# Editing an antibody Fv against a phosphopantetheine-binding protein

The target was a phosphopantetheine-binding protein from Comamonadaceae.

Target sequence: MPSTTFQTIARIAEEEHRCDPALLKPEVPLADLGLDSLALMEFIFSVEDALKLRLPEERLDPREAGITLGDLCAAIDAHMAQQQGAGTASATPAHA

Starting Fv, numbered sequentially along each chain: VH: QVQLVQSGAEVKKPGSSVKVSCKASGYTYPYILIHWVRQAPGQGLEWMGIIDVSEGTKYYNQRFKGRVTITADESTSTAYMELSSLRSEDTAVYYCARQERSRLTAAYWGQGTLVTVSS VL: DIVMTQTPLSLSVTPGQPASISCRSSQSLLKASGVNKLHWYLQKPGQSPQLLIYKASNRESGVPDRFSGSGSGTDFTLKISRVEAEDVGVYYCMQSYQHPSTFGQGTKLEIK

Co-folded model of the target and the binder:
């Protein structure tokens, strides 16, 4: 069962960028999705917007050769985990 | 902060070409998408095209295809727009604008470059 | 191309009174993600356009809270709760849903 993050990435690729659903697997390189560099950047920005995050370039550059959908998903998940760790420090844990 | 500085105003004769530059400064970022938009005197805004500065991939508004060439130099973070076979109706202010990642649209605008085409 | 239609094209408002500008697109600007790719720009006299509202309803940094955007799909509205002298200019809606991006005709706001 694909992760929630991967499901979001795949949905945007298929519905907003008309990528072939058969190509939407973790092992598939971003370069093989049929997107030129302009469309690829717009795809990445749409993914970031849908997930409410900004993926730092040092974590992953989606234009590098060989970067897969799985790599993108993993980088996003790692970034989200890091942000959640930072955010929990400000919470007040009081409950009735 | 992010700035887009355009080249200065130009006066051109019909049939000639103009090349407007747009330099992004004060912030470097590998995902630089630059829009070009023009505005004739007293008229609205007209989208001309977009370029990915790092890879040179571009999309032209079809109504300008054949006369407009949009290019970029990644090493200087500069985009260029060249309009050929100028006519009097090409008199306009030409703007560049940088797409802001989280806005999903052009968010930072250059100061504009007035191009006047007169005989 | 997506046609963007603004109404009214001109608006004269007494200071302190509200203003409302409509933008209608020839097709839906709502992406499957739930995002409307519709934006509002203000061009003050002698200035470059500035982003005012993005994704239908989000105010850009530094934009006063008297500006609000609403709507979805094909019908969008920009509201100014209390017009001030500094709000004079031309308001444009714009879609980034697909290339080519297109603007509405503009709505000129004046103080009467």
């Amino acid at each position: 069962m694909p992760s929630t993050t991967f499901q979001t990435i795949a949905r945007i690729a298929e519905e907003e960028h008309r990528c072939d659903p058969a190509l939407l697997k973790p092992e598939v390189p971003l370069a093989d999705l049929g997107l030129d560099s302009l469309a690829l950047m717009e795809f990445i920005f749409s993914v970031e917007d849908a997930l409410k995050l900004r993926l730092p370039e040092e974590r992953l550059d989606p234009r590098e050769a060989g970067i897969t959908l799985g790599d993108l998903c993993a980088a996003i998940d790692a970034h989200m985990a890091q942000q959640q760790g930072a955010g929990t420090a400000s919470a007040t844990p009081a409950h009735a | 902060q992010v700035q887009l500085v355009q080249s200065g105003a130009e006066v051109k004769k019909p049939g000639s070409s103009v090349k407007v530059s747009c330099k992004a400064s004060g912030y470097t970022y590998p995902y630089i998408l630059i829009h070009w938009v023009r505005q004739a005197p007293g008229q609205g805004l007209e989208w001309m095209g977009i370029i990915d500065v790092s890879e040179g991939t571009k999309y032209y508004n079809q109504r300008f295809k054949g006369r407009v060439t949009i290019t970029a130099d990644e090493s200087t973070s500069t985009a260029y727009m060249e309009l050929s076979s100028l006519r009097s109706e090409d008199t306009a202010v030409y703007y560049c604008a940088r797409q802001e990642r989280s806005r999903l649209t052009a968010a930072y605008w250059g100061q504009g470059t007035l191009v006047t085409v007169s005989s | 191309d997506i046609v963007m239609t603004q109404t009214p094209l001109s608006l004269s408002v007494t200071p302190g009174q509200p203003a409302s500008i409509s933008c209608r697109s020839s097709q839906s600007l709502l992406k499957a993600s739930g995002v409307n790719k519709l934006h509002w720009y203000l061009q003050k006299p002698g200035q470059s356009p500035q982003l005012l509202i993005y994704k239908a309803s989000n105010r850009e940094s530094g934009v006063p809270d008297r500006f609000s955007g609403s709507g979805s799909g094909t019908d969008f509205t920009l509201k100014i709760s209390r017009v001030e002298a500094e709000d004079v200019g031309v308001y444009y809606c714009m879609q980034s849903y697909q290339h080519p991006s297109t603007f509405g005709q503009g709505t000129k706001l004046e103080i009467k």

All structures and binding outcomes were computed predictions, not measurements.

## Variant 1: light H99Y

Grafting light H99Y onto the starting baseline left its predicted grip on the target unchanged. Tyrosine kept histidine's hydrogen bond to target E42 and reached target L38, while heavy L33 lost contact with target F45. Either polar ring apparently served, and H99 stayed.

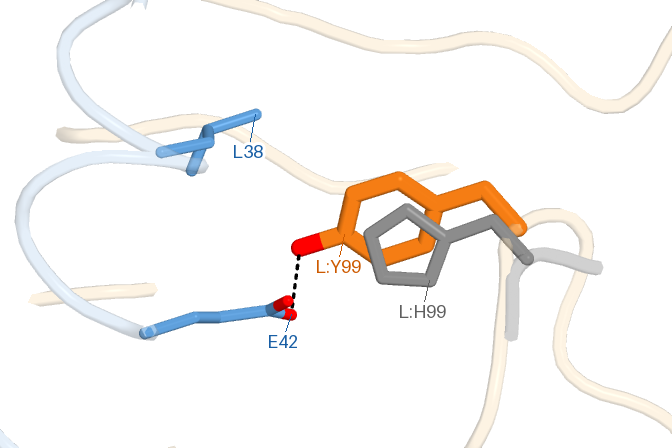
Light H99Y near target L38 and E42, with the old side chain gray, the new one orange and target residues blue. Dashes in these pictures mark polar contacts in a single prediction; the discussion ignores those that don't recur across predictions.

## Variant 2: heavy L104Q

On a quick pass, heavy L104Q seemed to help predicted binding greatly. Leucine had rested against target F45 and D49; glutamine kept the F45 contact and hydrogen-bonded to D49. A polar tip probably suited this boundary between ring and carboxylate better than pure hydrocarbon. Light A32 also gained a backbone hydrogen bond to target E16, while light S33 lost its side-chain bond there. This became the baseline.

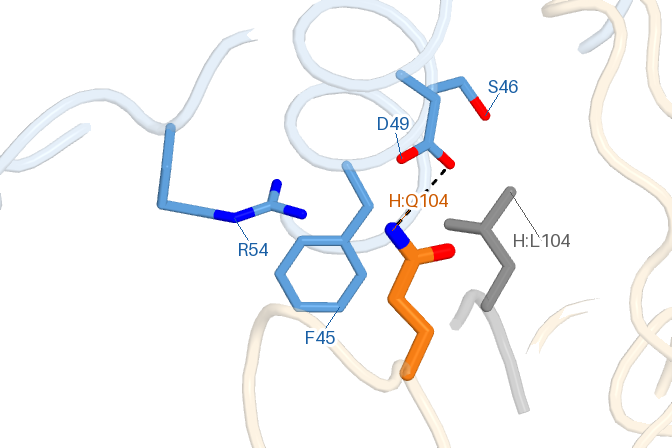
Heavy L104Q with target F45, S46, D49 and R54.

## Variant 3: heavy S102D and light Y97R

Heavy S102D with light Y97R likely favored complex formation, as modelled. Light Y97 had lacked a steady partner, whereas arginine formed a salt bridge to target E16. Light K31 gained another to target E42. Heavy S102 had touched target R54, but aspartate made no lasting contact here. Better charge pairing may have helped, though neither edit was isolated. Both were carried forward.

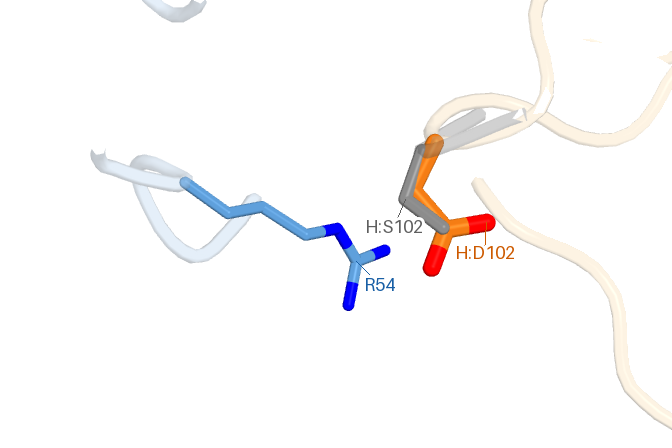
Heavy S102D with target R54.

## Variant 4: light V35T

With light V35T, predicted binding was essentially untouched. Threonine, similar in shape to valine, stayed against target D49 and added a hydrogen bond. That bond may only have repaid the cost of taking water from the hydroxyl. The baseline kept valine.

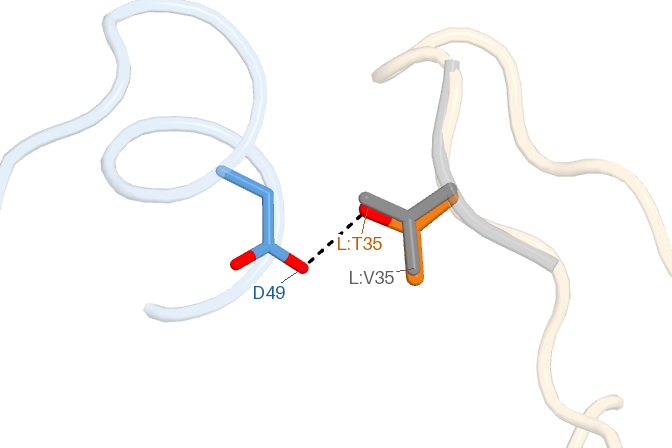
Light V35T beside target D49.

## Variant 5: heavy P30G, L33V, S54K and Q104E

Adding heavy P30G, L33V, S54K and Q104E left the baseline's modelled grip about the same. Glycine traded proline's contact with target E57 for a backbone hydrogen bond to target R63, and valine held target L38 but not M41. Heavy K54 and E104 replaced hydrogen bonds with like-charge neighbors, target R63 and D49 respectively, though E104 still lay against target F45. The contacts did not explain why these repulsions cost so little. No edit was kept.

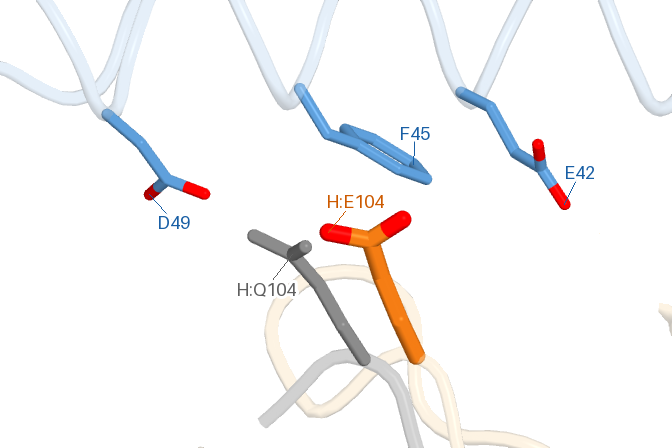
Heavy Q104E with target E42, F45 and D49.

## Variant 6: heavy Y31W and L33V, light A32V and R97Y

At first look, heavy Y31W and L33V with light A32V and R97Y seemed binding-neutral in the prediction. Tryptophan kept target M41 and exchanged R63 for F45 and P62, while heavy V33 preserved leucine's contacts. Light V32 kept the backbone bond to target E16 but lost the one to R11. Light Y97 gave up the salt bridge to target E16, and light K31 lost its bridge to target E42. Packing gains may have offset polar losses. The baseline stood.

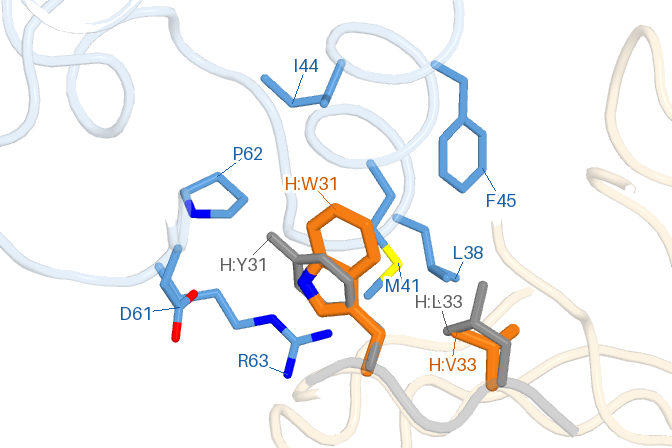
Heavy Y31W and L33V with target L38, M41, F45, P62 and R63.

## Variant 7: heavy Y31W, L33V, E100D and R103Y

Together, heavy Y31W, L33V, E100D and R103Y were predicted to favor complex formation. Tryptophan retained tyrosine's contacts with target M41 and R63 and spread onto L40 and P62, while valine still met target L38 and M41. Heavy Y59 also settled against target D36.

Heavy positions 100 and 103 had no consistent target contact before or after, so any contribution was probably indirect, perhaps through loop shape. Broader hydrophobic packing was another possibility, but no single edit could be credited. All four entered the baseline.

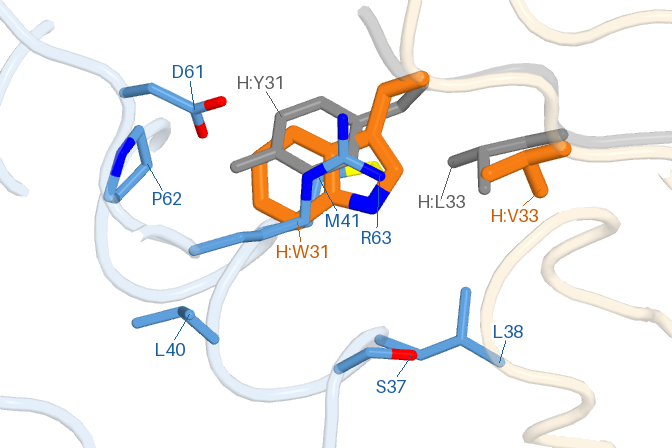
Heavy Y31W and L33V with target L38, L40, M41, P62 and R63.

## Variant 8: heavy Y29R and K58R

When heavy Y29R and K58R were made, computed binding hardly moved. Heavy R29 turned tyrosine's packing against target E57 into a salt bridge but approached the positive target R54, so attraction and repulsion may have cancelled. Heavy K58 had only grazed target L38, and its replacement found no stable partner. Neither edit was kept.

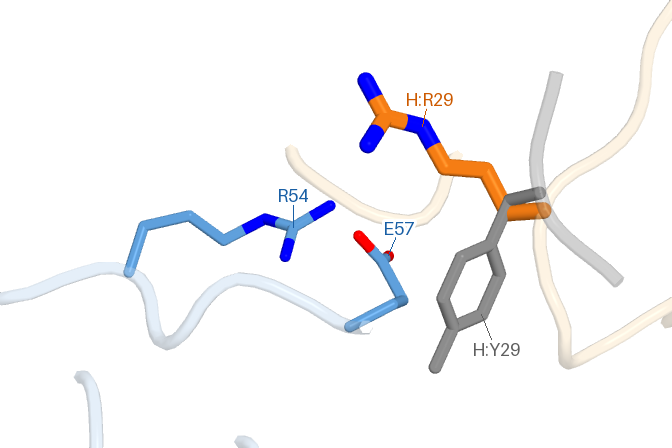
Heavy Y29R with target R54 and E57.

## Variant 9: heavy W31Y

Grafting heavy W31Y onto the baseline left its predicted grip unchanged. Tyrosine held target M41 and R63, released L40 and P62, and hydrogen-bonded to target D61. This reversion suggested that tryptophan alone did not account for variant 7's gain. The baseline retained W31.

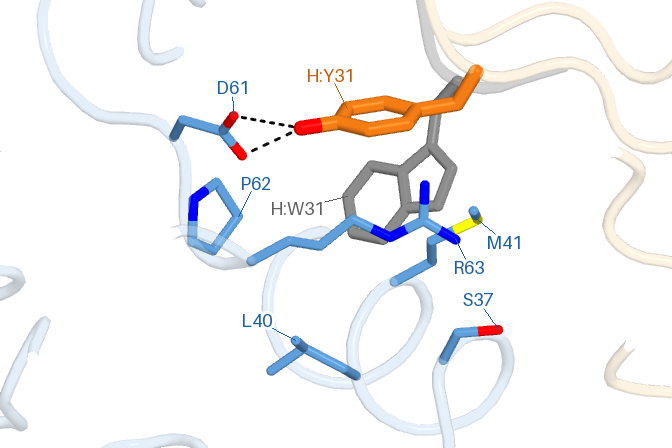
Heavy W31Y with target L40, M41, D61, P62 and R63.

## Variant 10: heavy T57A and light K37F

On a quick pass, heavy T57A with light K37F seemed to hurt predicted binding. Alanine still touched target D36 and L38 but lacked threonine's hydroxyl for bonding to target S37. Phenylalanine gave up lysine's salt bridge to target E42 and merely brushed target D49. Heavy Q104 also lost its hydrogen bond to target D49. These polar losses probably mattered, though the edits could not be separated. Both were dropped.

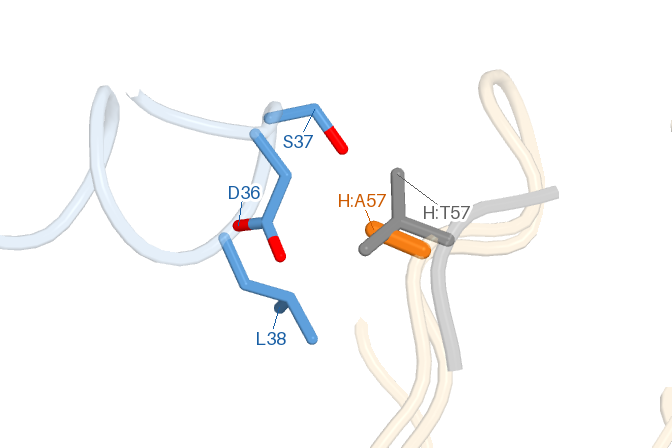
Heavy T57A with target D36, S37 and L38.

## Variant 11: light R97K

Light R97K likely left modelled complex formation unaffected. The shorter lysine kept the positive charge but not arginine's salt bridge to target E16. That bridge therefore looked dispensable, although a nearby positive charge might still have helped. Arginine stayed.

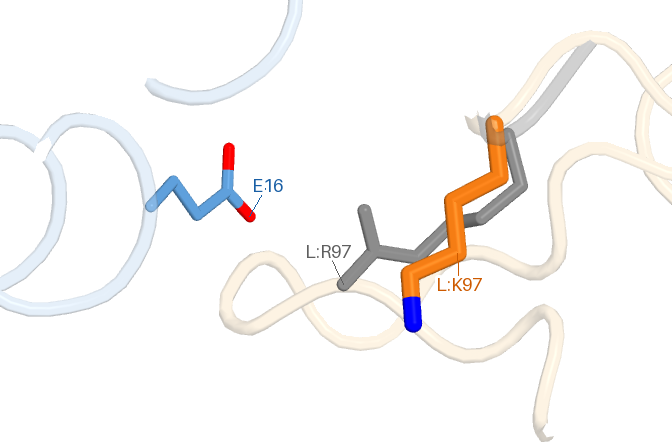
Light R97K with target E16.

## Variant 12: heavy P30D and light V35I

With heavy P30D and light V35I, binding was expected to stay about the same. Aspartate, like proline, only skimmed target R63, and isoleucine lay against target D49 as valine had. Neither found a new partner, and neither was kept.

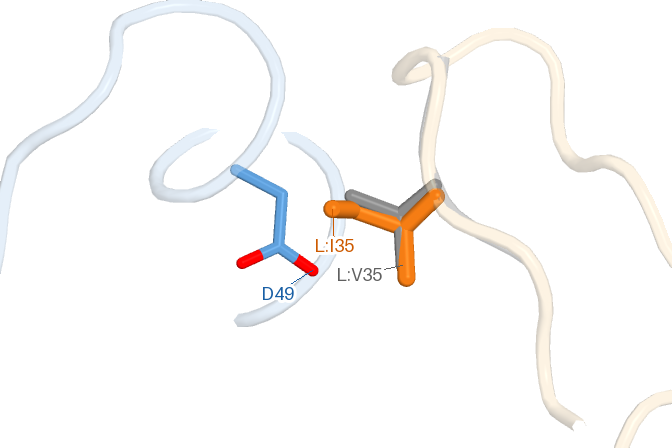
Light V35I beside target D49.

## Variant 13: heavy Y29R

Introducing heavy Y29R alone left the baseline's computed grip unchanged. Ring packing on target E57 again became a salt bridge close to target R54, supporting the idea that this mixed-charge patch offered arginine little net benefit. Tyrosine remained.

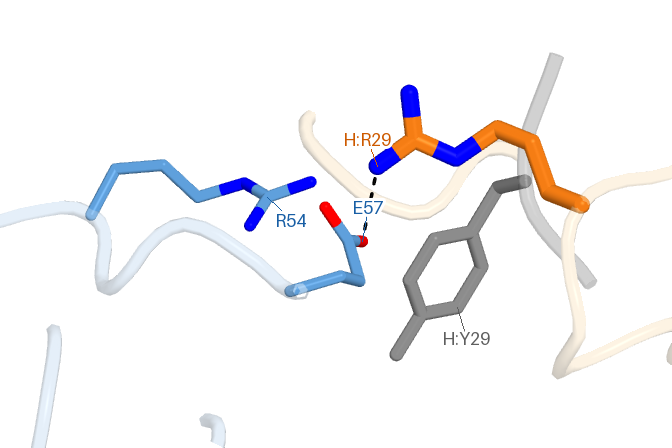
Heavy Y29R near target R54 and E57.

## Variant 14: light V35R

At first look, light V35R seemed neutral for predicted binding. Arginine leaned on target D49 as valine had, forming no salt bridge despite the opposite charges, and light K31 lost its hydrogen bond to target S46. The baseline stood.

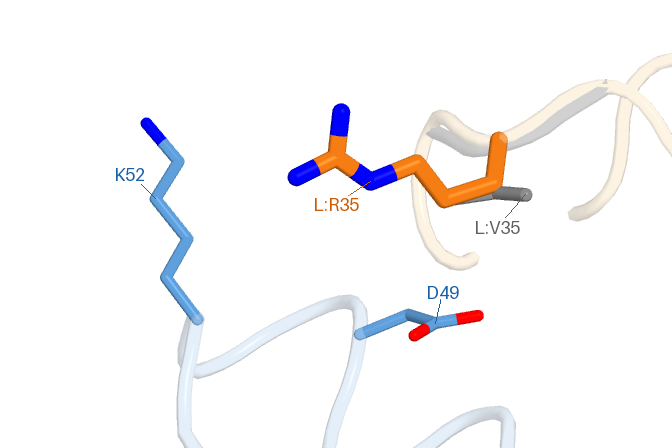
Light V35R with target D49 and K52.

## Variant 15: heavy D52W, T57Y, R101L and Q104Y

Heavy D52W, T57Y, R101L and Q104Y were predicted to strongly disfavor complex formation. The variant could not be placed reliably on the target, so its contacts were unknown. In the baseline, heavy D52 and T57 had hydrogen-bonded to target S37, heavy R101 had paired with target E48, and heavy Q104 had bonded to target D49. Substituting bulky or nonpolar groups may have both removed those anchors and crowded the interface. All four edits were discarded.

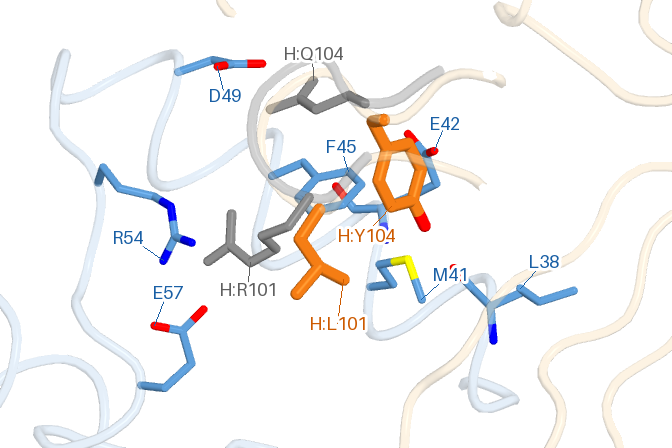
Heavy R101L and Q104Y laid onto the earlier design's pose, with target M41, E42, F45, D49, R54 and E57.

## Variant 16: heavy W31E and T57A, light K31Y and V35Q

When heavy W31E and T57A and light K31Y and V35Q were made, predicted binding was severely compromised. Glutamate kept only target M41 from tryptophan's patch and sat near the likewise negative target E57. Alanine again lacked the bond to target S37, and heavy Q104 lost its bond to target D49.

Light Y31 hydrogen-bonded to target H17 but forfeited lysine's salt bridge to target E42 and hydrogen bond to S46. Light Q35 simply stayed against target D49. Lost packing and poorer polar pairing probably both contributed. None of the edits was kept.

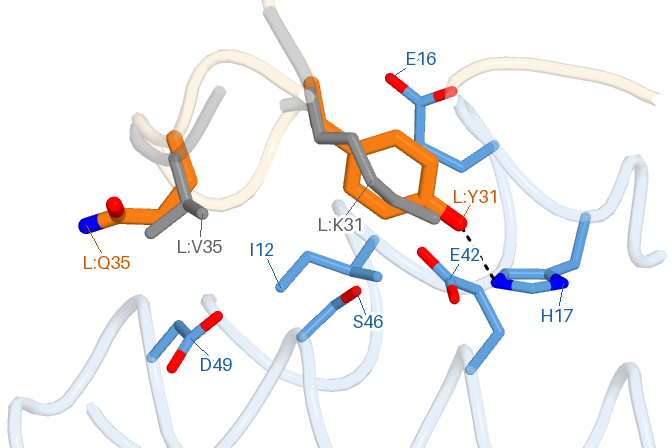
Light K31Y and V35Q with target E16, H17, E42, S46 and D49.

## The resulting design

Variant 7 was the best overall, carrying heavy Y31W, L33V, E100D, S102D, R103Y and L104Q with light Y97R. Its predicted binding was far better than the starting Fv's. Its interface was confidently modelled and included a salt bridge from heavy D102 to target R54, not seen when that edit was introduced.

Final sequence: VH: QVQLVQSGAEVKKPGSSVKVSCKASGYTYPWIVIHWVRQAPGQGLEWMGIIDVSEGTKYYNQRFKGRVTITADESTSTAYMELSSLRSEDTAVYYCARQDRDYQTAAYWGQGTLVTVSS VL: DIVMTQTPLSLSVTPGQPASISCRSSQSLLKASGVNKLHWYLQKPGQSPQLLIYKASNRESGVPDRFSGSGSGTDFTLKISRVEAEDVGVYYCMQSRQHPSTFGQGTKLEIK

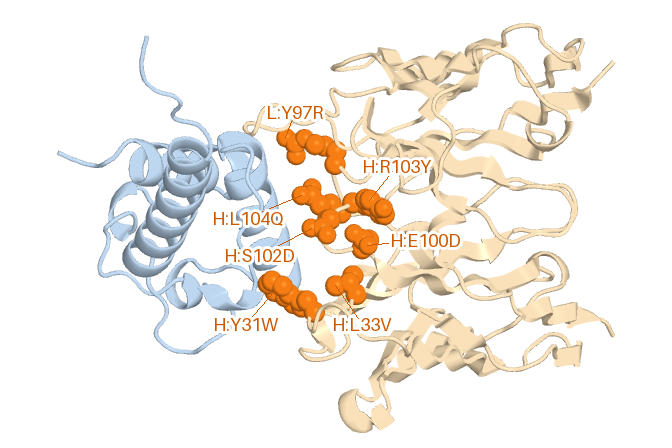
The whole final complex, with the target pale blue, the binder pale orange and side chains that differ from the start as orange spheres.

## What this target wants from a binder

The predictions favored hydrophobic cover for target L38, M41 and F45, surrounded by polar partners. The clearest single gain came from glutamine at heavy 104, touching target F45 while bonding to D49, although glutamate was tolerated among other edits. Heavy 31 accepted tryptophan or tyrosine against target M41, and aliphatic side chains at heavy 33 and 50 covered target L38.

Around that center, the favored design placed hydrogen-bonding heavy D52, T57 and Y59 at target D36 and S37. Positive side chains met the target's acids: heavy R101 at E48, light K31 and K37 at E42, light K55 at D49 and, less critically, light R97 at E16.

The predictions disfavored combinations that stripped these polar anchors, including one that put an acid at heavy 31. Every variant that fared worse replaced heavy T57, though never alone, so keeping threonine looked prudent. Edits at heavy 29 and light 35 and 99 brought no predicted gain, even when they added a contact.